Researcher: Which surface of the target does this nanobody cover?

Modeller: It covers a strand near the N-terminus and the neighbouring helices of a Prevotella toxin from the RelE/ParE family of type II toxin-antitoxin systems. Hydrophobic side chains lie there among positively charged ones. Every structure and every change in binding discussed here is computed, not measured.

Researcher: The target sequence is: MARLIEFSRRSTGQLQKILTFYDERNGSDNYSRHFLKCLLEDVHRIAQTPTASSPSTRSDVRFFYLMGFTIIFRYNSKRVIVLSIRSSARKPLKIYQIK

The starting nanobody is: QVQLQESGGGLVQAGGSLRLSCAASGTTFSIFIMGWYRQAPGKERELVAGITSGGLAIYADSVKSRFTISRDNAKNTVYLQMNSLKPEDTAVYYCAALTSSGSGTEYWGQGTQVTVSS

Structure prediction before any mutation:
């Protein structure tokens, strides 16, 4: 049975900001559409096999990369909880800074 | 808490159409994303289509141009118009909803069977 997916308050806000930002800057929703589709597909796949992602320093916290963002999540037997969605941590540009 | 009620599944011949509906109740929180997943026997559950409260719609490549998702925010109801159905669309279709306040918890319906005969 696949785990239920949860987005933390922080990651929900980050996702909403990312989608709004790309729509406004690009003048179309093509990038936002692709990002959201890939994110939901990846998180659903991770909910079935969480260890198919990159480990972190905590055994129950893992991450993966999507389109220049790092998606950080934790999991247990029942849930996958997306904790943060942020630009991959190098010199983040102002327009991509989520936090 | 949040309850999702699917309807509109059934048996249809290839080339036919069905319209699925899913109504969400039991919350005062807004629902950020509503959508549909499907699971065929022996396969993993896969995204079919999703739509945000702002109207951003996404589709799996396998259903693009044949399926249309739409949403009535006032009723917290999502619709999936499925046209040009193929036998490979046969699956249990699950409604899903992601709330936008508190933790963004994803809720699931019970599923509705769609069977496409050749």
């Amino acid at each position: 049975m696949a785990r239920l997916i949860e987005f933390s308050r922080r990651s929900t806000g980050q996702l909403q900001k990312i989608l709004t930002f790309y729509d406004e800057r690009n003048g179309s929703d093509n990038y936002s559409r692709h990002f959201l589709k890939c994110l939901l597909e990846d998180v659903h796949r991770i909910a079935q096999t969480p260890t198919a992602s990159s480990p972190s320093t905590r055994s129950d916290v893992r991450f993966f990369y999507l389109m220049g963002f790092t998606i950080i999540f934790r999991y247990n037997s029942k849930r996958v909880i997306v904790l943060s969605i942020r630009s991959s941590a190098r010199k983040p540009l102002k327009i991509y800074q989520i936090k | 808490q949040v309850q999702l009620q699917e309807s509109g599944g059934g048996l249809v011949q290839a080339g036919g159409s069905l319209r699925l509906s899913c109504a969400a109740s039991g919350t005062t929180f807004s629902i950020f994303i509503m959508g549909w997943y499907r699971q065929a026997p022996g396969k993993e559950r896969e995204l079919v289509a999703g739509i945000t409260s702002g109207g951003l719609a996404i589709y799996a490549d396998s259903v693009k141009s044949r399926f249309t998702i739409s949403r009535d925010n006032a009723k917290n109801t999502v619709y999936l118009q499925m046209n040009s159905l193929k036998p490979e669309d046969t699956a249990v279709y699950y409604c899903a909803a992601l709330t936008s306040s508190g933790s963004g918890t994803e809720y699931w319906g019970q599923g509705t069977q769609v069977t496409v005969s050749s």

How do they meet?

Modeller: Numbering runs sequentially along each chain, without an antibody scheme. In the binder's CDR3, G104 and E106 make backbone hydrogen bonds with target F7 and I5. CDR1 and CDR2 rest on the helices. In the framework, Y37 lies against target H44, and D61 forms a salt bridge with target K37. Each design is made from the best binder so far, the parent, and compared with it.

Researcher: What does the binder edit I58E do?

Modeller: I58, in CDR2, lies against target R33, L36 and K37. With glutamate, predicted affinity decreases sharply, and no reliable bound structure emerges. An acid might seem to suit arginine and lysine, but isoleucine probably covers their hydrocarbon stems and the leucine, where burying a charge is costly.

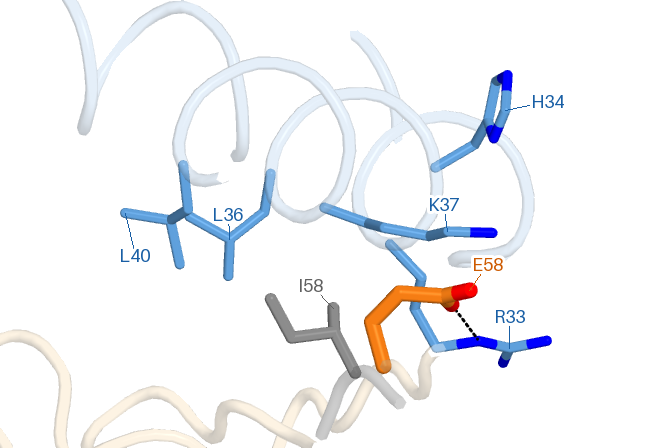
I58E is shown with the old side chain in gray, the new one in orange, and target R33, H34, L36, K37 and L40 in blue. These views use one predicted model apiece and draw its polar contacts as dashes; the description keeps to bonds found in a majority of the models.

Researcher: And I33M, in CDR1?

Modeller: I33 only grazes target L36. Predicted affinity decreases, and the binder's placement becomes uncertain. So light a contact explains little, though branched isoleucine may support the loop better than flexible methionine.

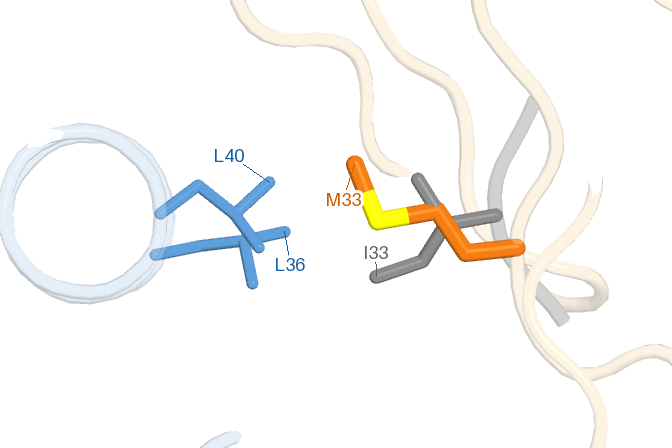
I33M is shown beside target L36 and L40.

Researcher: What about L56W with G102S?

Modeller: L56, in CDR2, rests on target D29, S32 and R33, while G102, in CDR3, brushes target R9. There is a large decrease in predicted affinity, with no dependable complex to inspect. Tryptophan may be too bulky here, but its effect cannot be separated from the serine's.

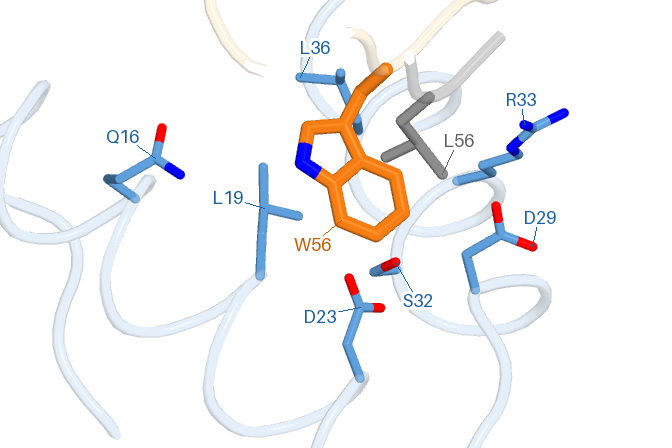
L56W appears with target residues including D29, S32 and R33.

Researcher: Suppose F32L, I33K and G102K go in together.

Modeller: F32, in CDR1, sits against target L15 and Q16, while I33 and G102 lightly touch target L36 and R9, respectively. Predicted affinity decreases steeply, leaving the binding arrangement unresolved. Added lysines may be unwelcome near a leucine and an arginine, and the smaller residue at 32 may cover less surface.

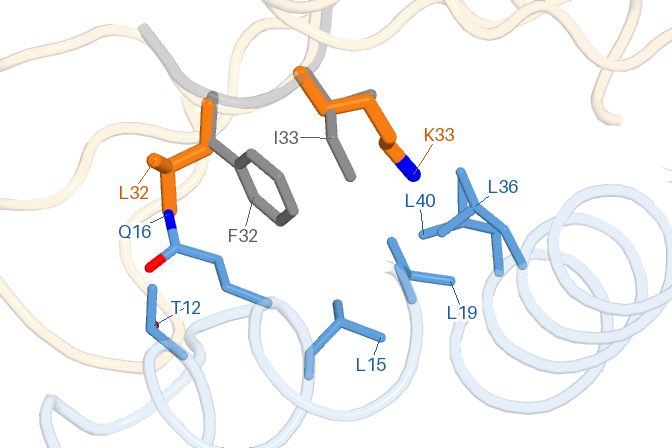
F32L and I33K are laid onto the parent's pose near target L15, Q16 and L36.

Researcher: How does L56W fare with I58Y?

Modeller: Between them, binder L56 and I58 cover target D29, S32, R33, L36 and K37. Predicted affinity decreases greatly, and the binder cannot be placed with confidence. Two aromatic rings plausibly crowd a patch that accommodates smaller aliphatic side chains.

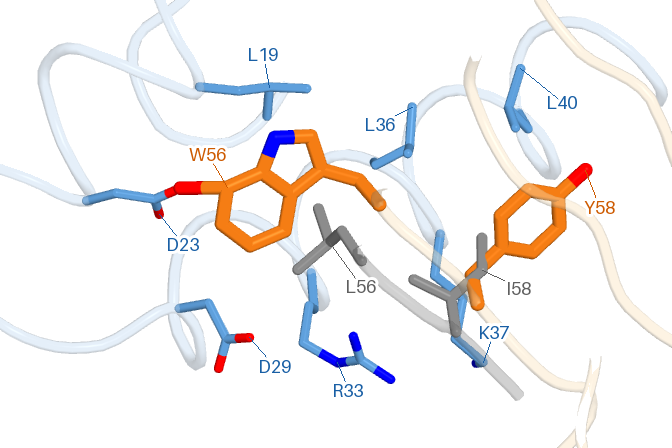
L56W and I58Y appear near target D29, R33, L36 and K37.

Researcher: What happens with Y59E, S100D and G102Y?

Modeller: All three old residues make marginal contacts: Y59, in CDR2, with target K37, S100, in CDR3, with target T12 and Q16, and G102 with target R9. Predicted affinity is about unchanged, so the parent stays. Binder Y102 now lies against target R9, and binder I33 against target L40, but both acids remain peripheral. They are probably tolerated because they can stay in water.

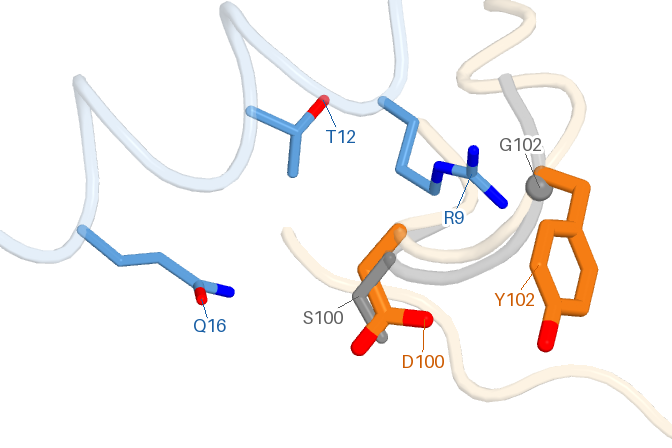
S100D and G102Y are shown with target R9, T12 and Q16.

Researcher: And F32Y, G102Q and E106L?

Modeller: F32 contacts target L15 and Q16, G102 skims target R9, and E106 lies along target I5, bonded backbone to backbone. Predicted affinity decreases. Without a trustworthy structure the cause is unclear, though leucine would remove any polar interactions of the glutamate side chain.

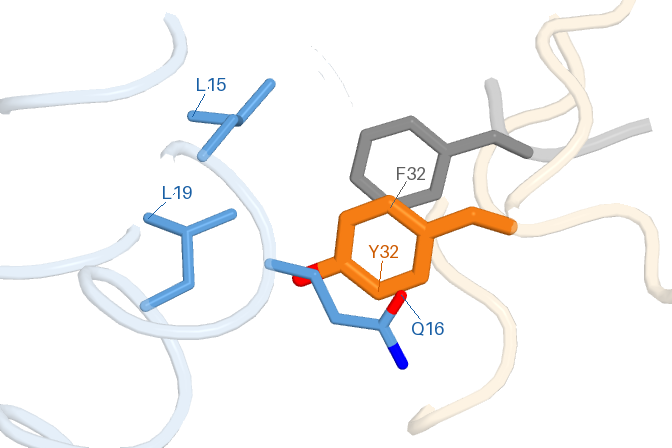
F32Y is shown beside target L15, Q16 and L19.

Researcher: What do L56W, I58W and S103W do together?

Modeller: L56 and I58 sit on the patch around target R33, and S103, in CDR3, passes lightly over target E6 through R9. The decrease in predicted affinity is large, and no convincing complex forms. Crowding at CDR2 is again plausible, although no single tryptophan can be blamed.

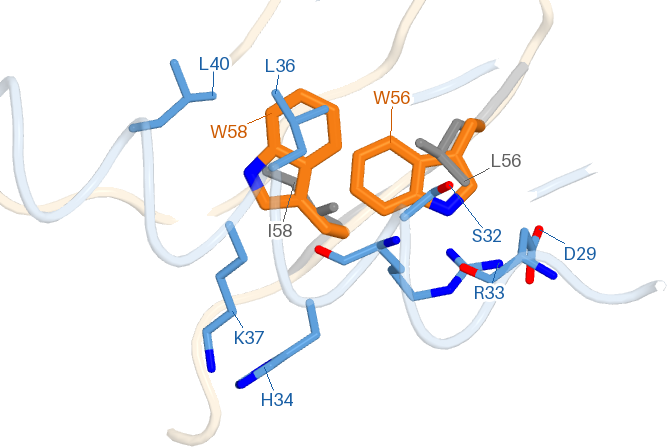
L56W and I58W are laid onto the parent's pose near target S32, R33, L36 and K37.

Researcher: What about S100Y alone?

Modeller: S100 scarcely reaches target T12 and Q16. Predicted affinity increases, and this design becomes the parent. Y100 settles against target T12, and framework Y37 gains a hydrogen bond to target H44. The larger side chain probably fills space that serine leaves open.

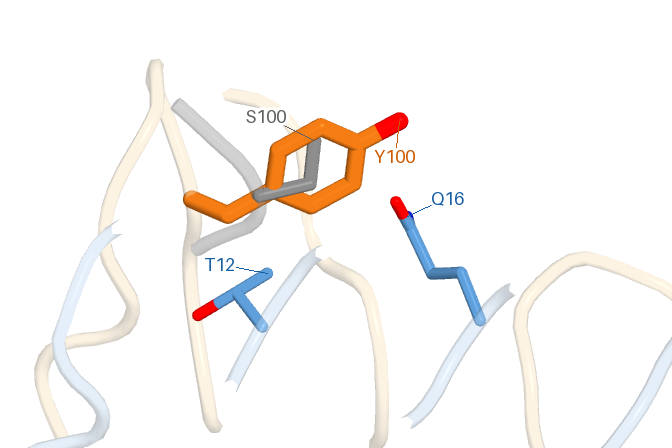
S100Y is shown with target T12 and Q16.

Researcher: On that parent, what do F32Y and E106F do?

Modeller: F32 still rests on target L15 and Q16. E106 contacts target I5 and H44, hydrogen bonding to both. Predicted affinity decreases sharply. Y32 keeps the same partners, and F106 retains target I5 but loses H44. Binder Y37 also loses its hydrogen bond to that histidine, though binder R45 gains one, and binder I33 slips off target L36. I suspect the disrupted polar contacts around the histidine, since phenylalanine's ring cannot replace a carboxylate.

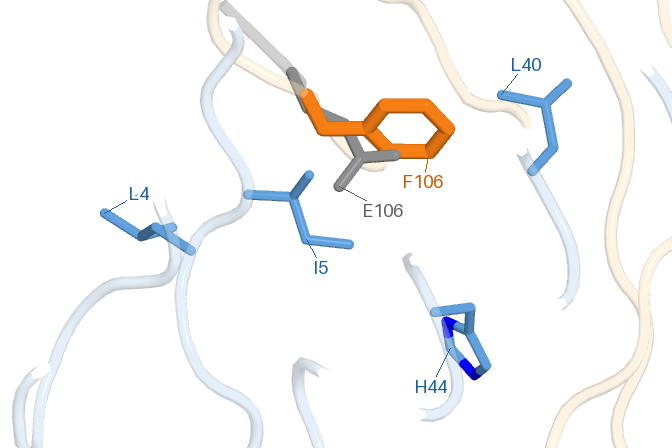
E106F appears with target L4, I5, L40 and H44.

Researcher: And F32H with I58D?

Modeller: F32 covers target L15 and Q16, and I58 covers target R33, L36 and K37. Predicted affinity decreases heavily, with no reliable placement. Both edits make hydrophobic contacts more polar, and aspartate may pay the same penalty as glutamate at 58.

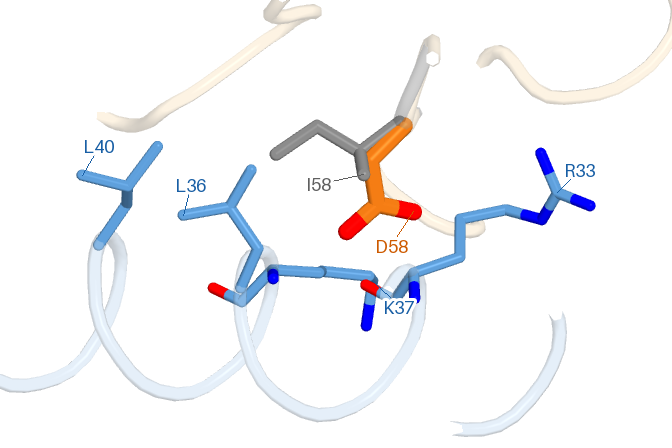
I58D is laid onto the parent's pose beside target R33, L36, K37 and L40.

Researcher: What if F32Y, I58E and E106F are combined?

Modeller: The old residues touch three target patches: L15 and Q16, then R33, L36 and K37, then I5 and H44. A steep decrease in predicted affinity follows, and the complex is poorly defined. I58E and the other pair are each unfavorable separately, and nothing suggests that they compensate.

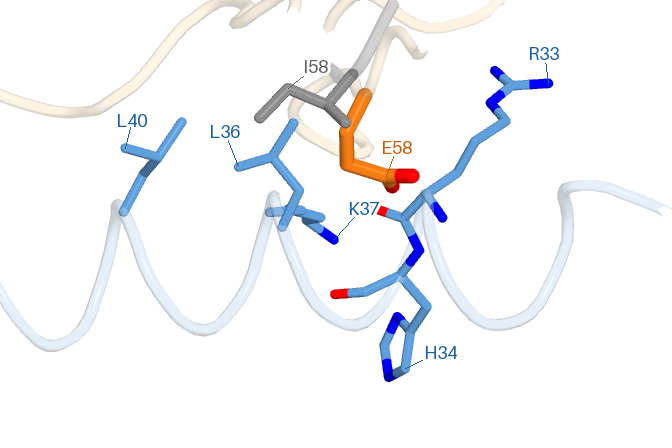
I58E appears among target R33, H34, L36, K37 and L40.

Researcher: How about L56M, Y100L and T105S?

Modeller: L56 lies on target D29, S32 and R33, Y100 lies on target T12, and T105, in CDR3, grazes target I5 and R79. Predicted affinity increases, so all three edits carry forward. L100 reaches both target T12 and Q16, M56 keeps target S32 and R33, and S105 brushes target I5. Binder F32 shifts from target L15 and Q16 to L19. Leucine and methionine may fit the helices more closely, but no edit is isolated.

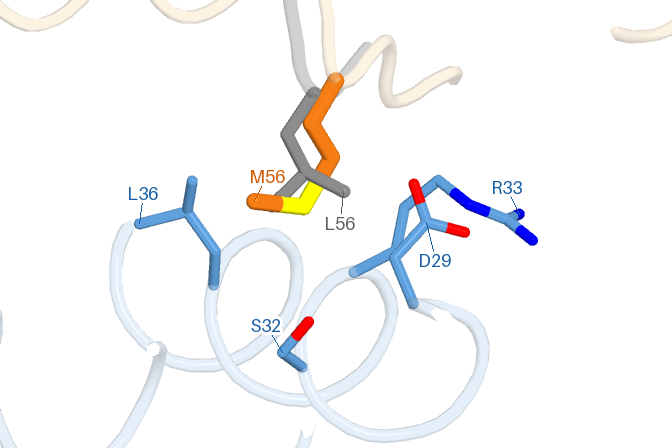
L56M is shown with target D29, S32, R33 and L36.

Researcher: What comes of F32Y with S103M?

Modeller: In this parent, F32 rests on target L19 and S103 on target S8. Predicted affinity holds about level, and the parent is kept. Y32 retains its contact, while M103 only skims target E6 through R9 and T12. Tyrosine seems tolerable at 32, which points toward the edits at 106 in the earlier losses.

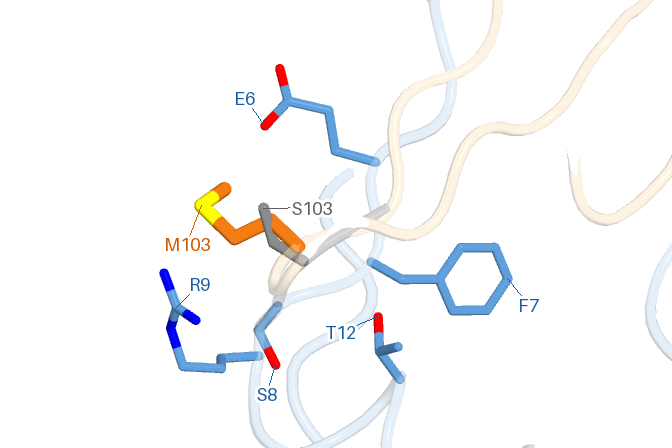
S103M appears beside target E6, F7, S8, R9 and T12.

Researcher: And M56L with I58E?

Modeller: M56 touches target S32 and R33, next to I58 on target R33, L36 and K37. Predicted affinity decreases greatly, and the binder has no well-defined position. Leucine at 56 is compatible with earlier complexes, so the glutamate is the likelier cause.

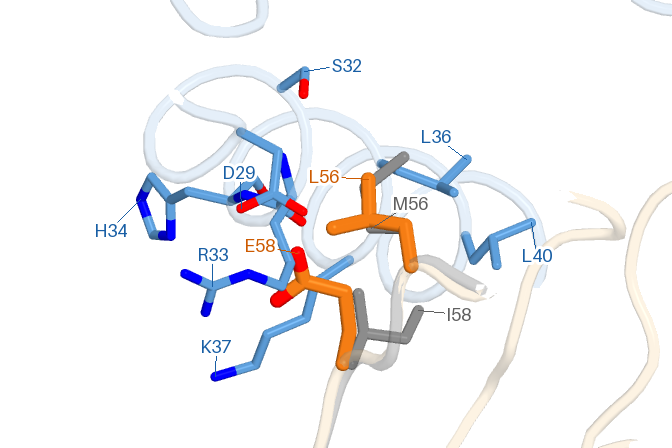
I58E and M56L are laid onto the parent's pose near target S32, R33, L36 and K37.

Researcher: What if F29S accompanies M56L and I58E?

Modeller: Binder F29, in CDR1, has no persistent target contact, while M56 and I58 share the patch around target R33. Again predicted affinity decreases sharply, without a credible complex. The serine apparently cannot offset a charge at 58.

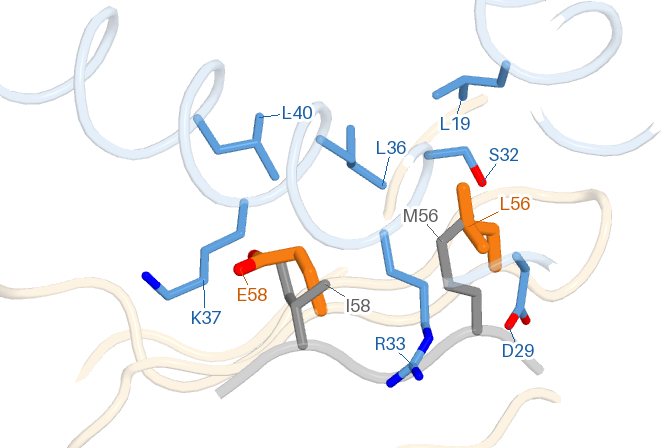
M56L and I58E are shown near target S32, R33, L36 and K37.

Researcher: What about M56L with G102L?

Modeller: M56 lies against target S32 and R33, and G102 lightly touches target S8, R9 and T12. Predicted affinity decreases. L56 regains target D29, but L102 merely grazes target R9, and binder L100 loses its hold on target Q16. Replacing glycine may shift CDR3, though losing methionine could also contribute.

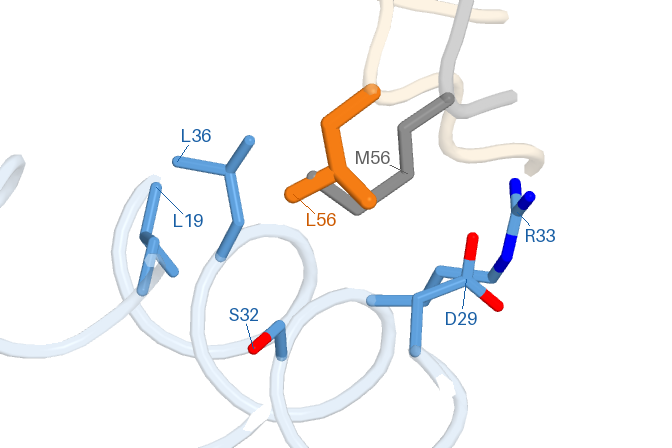
M56L appears with target L19, D29, S32, R33 and L36.

Researcher: And F32Y, Y59F and S103M?

Modeller: F32 contacts target L19, Y59 brushes target K37, and S103 sits on target S8. Predicted affinity is essentially the same, so the parent remains. All three new side chains make only glancing contacts. The backbone of binder G102 gains a hydrogen bond to target T12, while binder L100 loosens from target Q16, and these changes may cancel.

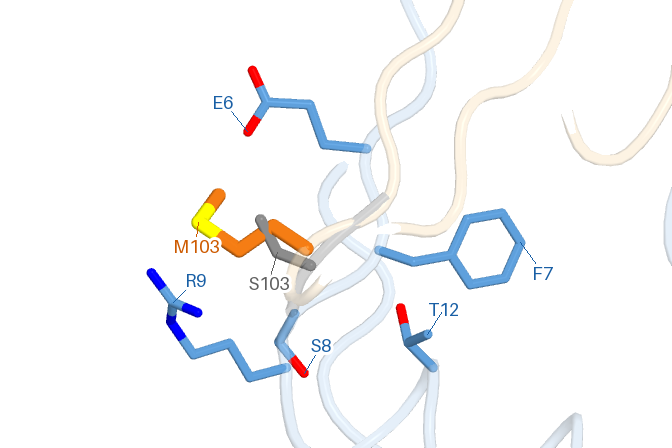
S103M is shown near target E6, F7, S8, R9 and T12.

Researcher: What does F29S do with S103M?

Modeller: F29 makes no lasting contact with the target, and S103 rests on target S8. Predicted affinity increases, making this the new parent. M103 now lies against target R9, plausibly along its hydrocarbon stem, while binder I33 loses its packing with target L36. S29 still has no steady partner. Since S103M also appears in designs with no gain, F29S may help indirectly, but the contacts do not show how.

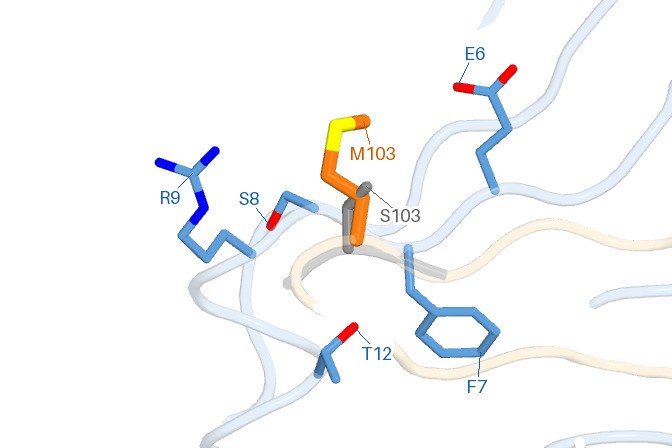
S103M is drawn with target E6, F7, S8, R9 and T12.

Researcher: Which design is best overall?

Modeller: That one, carrying F29S, L56M, S100L, S103M and T105S relative to the start. Its predicted affinity is far higher than the starting nanobody's, and its interface is modelled with confidence.

Its sequence is: QVQLQESGGGLVQAGGSLRLSCAASGTTSSIFIMGWYRQAPGKERELVAGITSGGMAIYADSVKSRFTISRDNAKNTVYLQMNSLKPEDTAVYYCAALTLSGMGSEYWGQGTQVTVSS

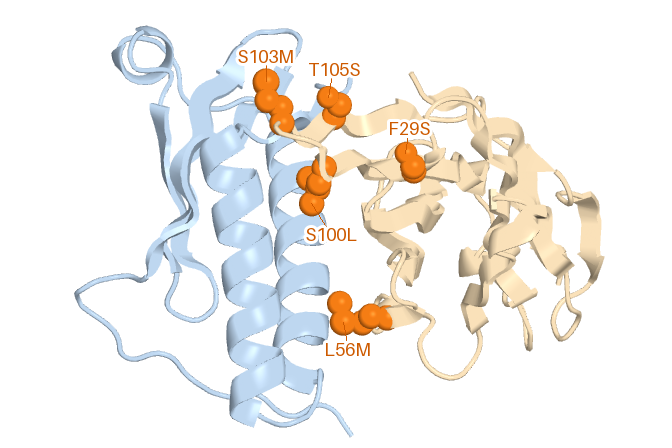
The whole final complex shows the target in pale blue and the binder in pale orange, with side chains that differ from the start as orange spheres.

Researcher: So what does this target want from a binder?

Modeller: The predictions favor a CDR3 hydrogen bonded to the target's strand, with G104 at target F7 and E106 at target I5, and a glutamate at 106 that also reaches target H44. Nearby, they favor hydrophobic side chains: L98 on target F7, leucine or tyrosine at 100 on target T12 and, depending on context, M103 on target R9.

Over the helices, they favor isoleucine at binder position 58, methionine or leucine at 56, isoleucine at 33, and phenylalanine or perhaps tyrosine at 32. The framework adds Y37 and W108 at target H44, and D61 at target K37, though no edit tests these.

They argue most clearly against an acid at 58, despite the positive charges around it. Large aromatics at 56 and 58 and hydrophobic replacements for E106 also look best avoided, although that evidence comes only from combined edits.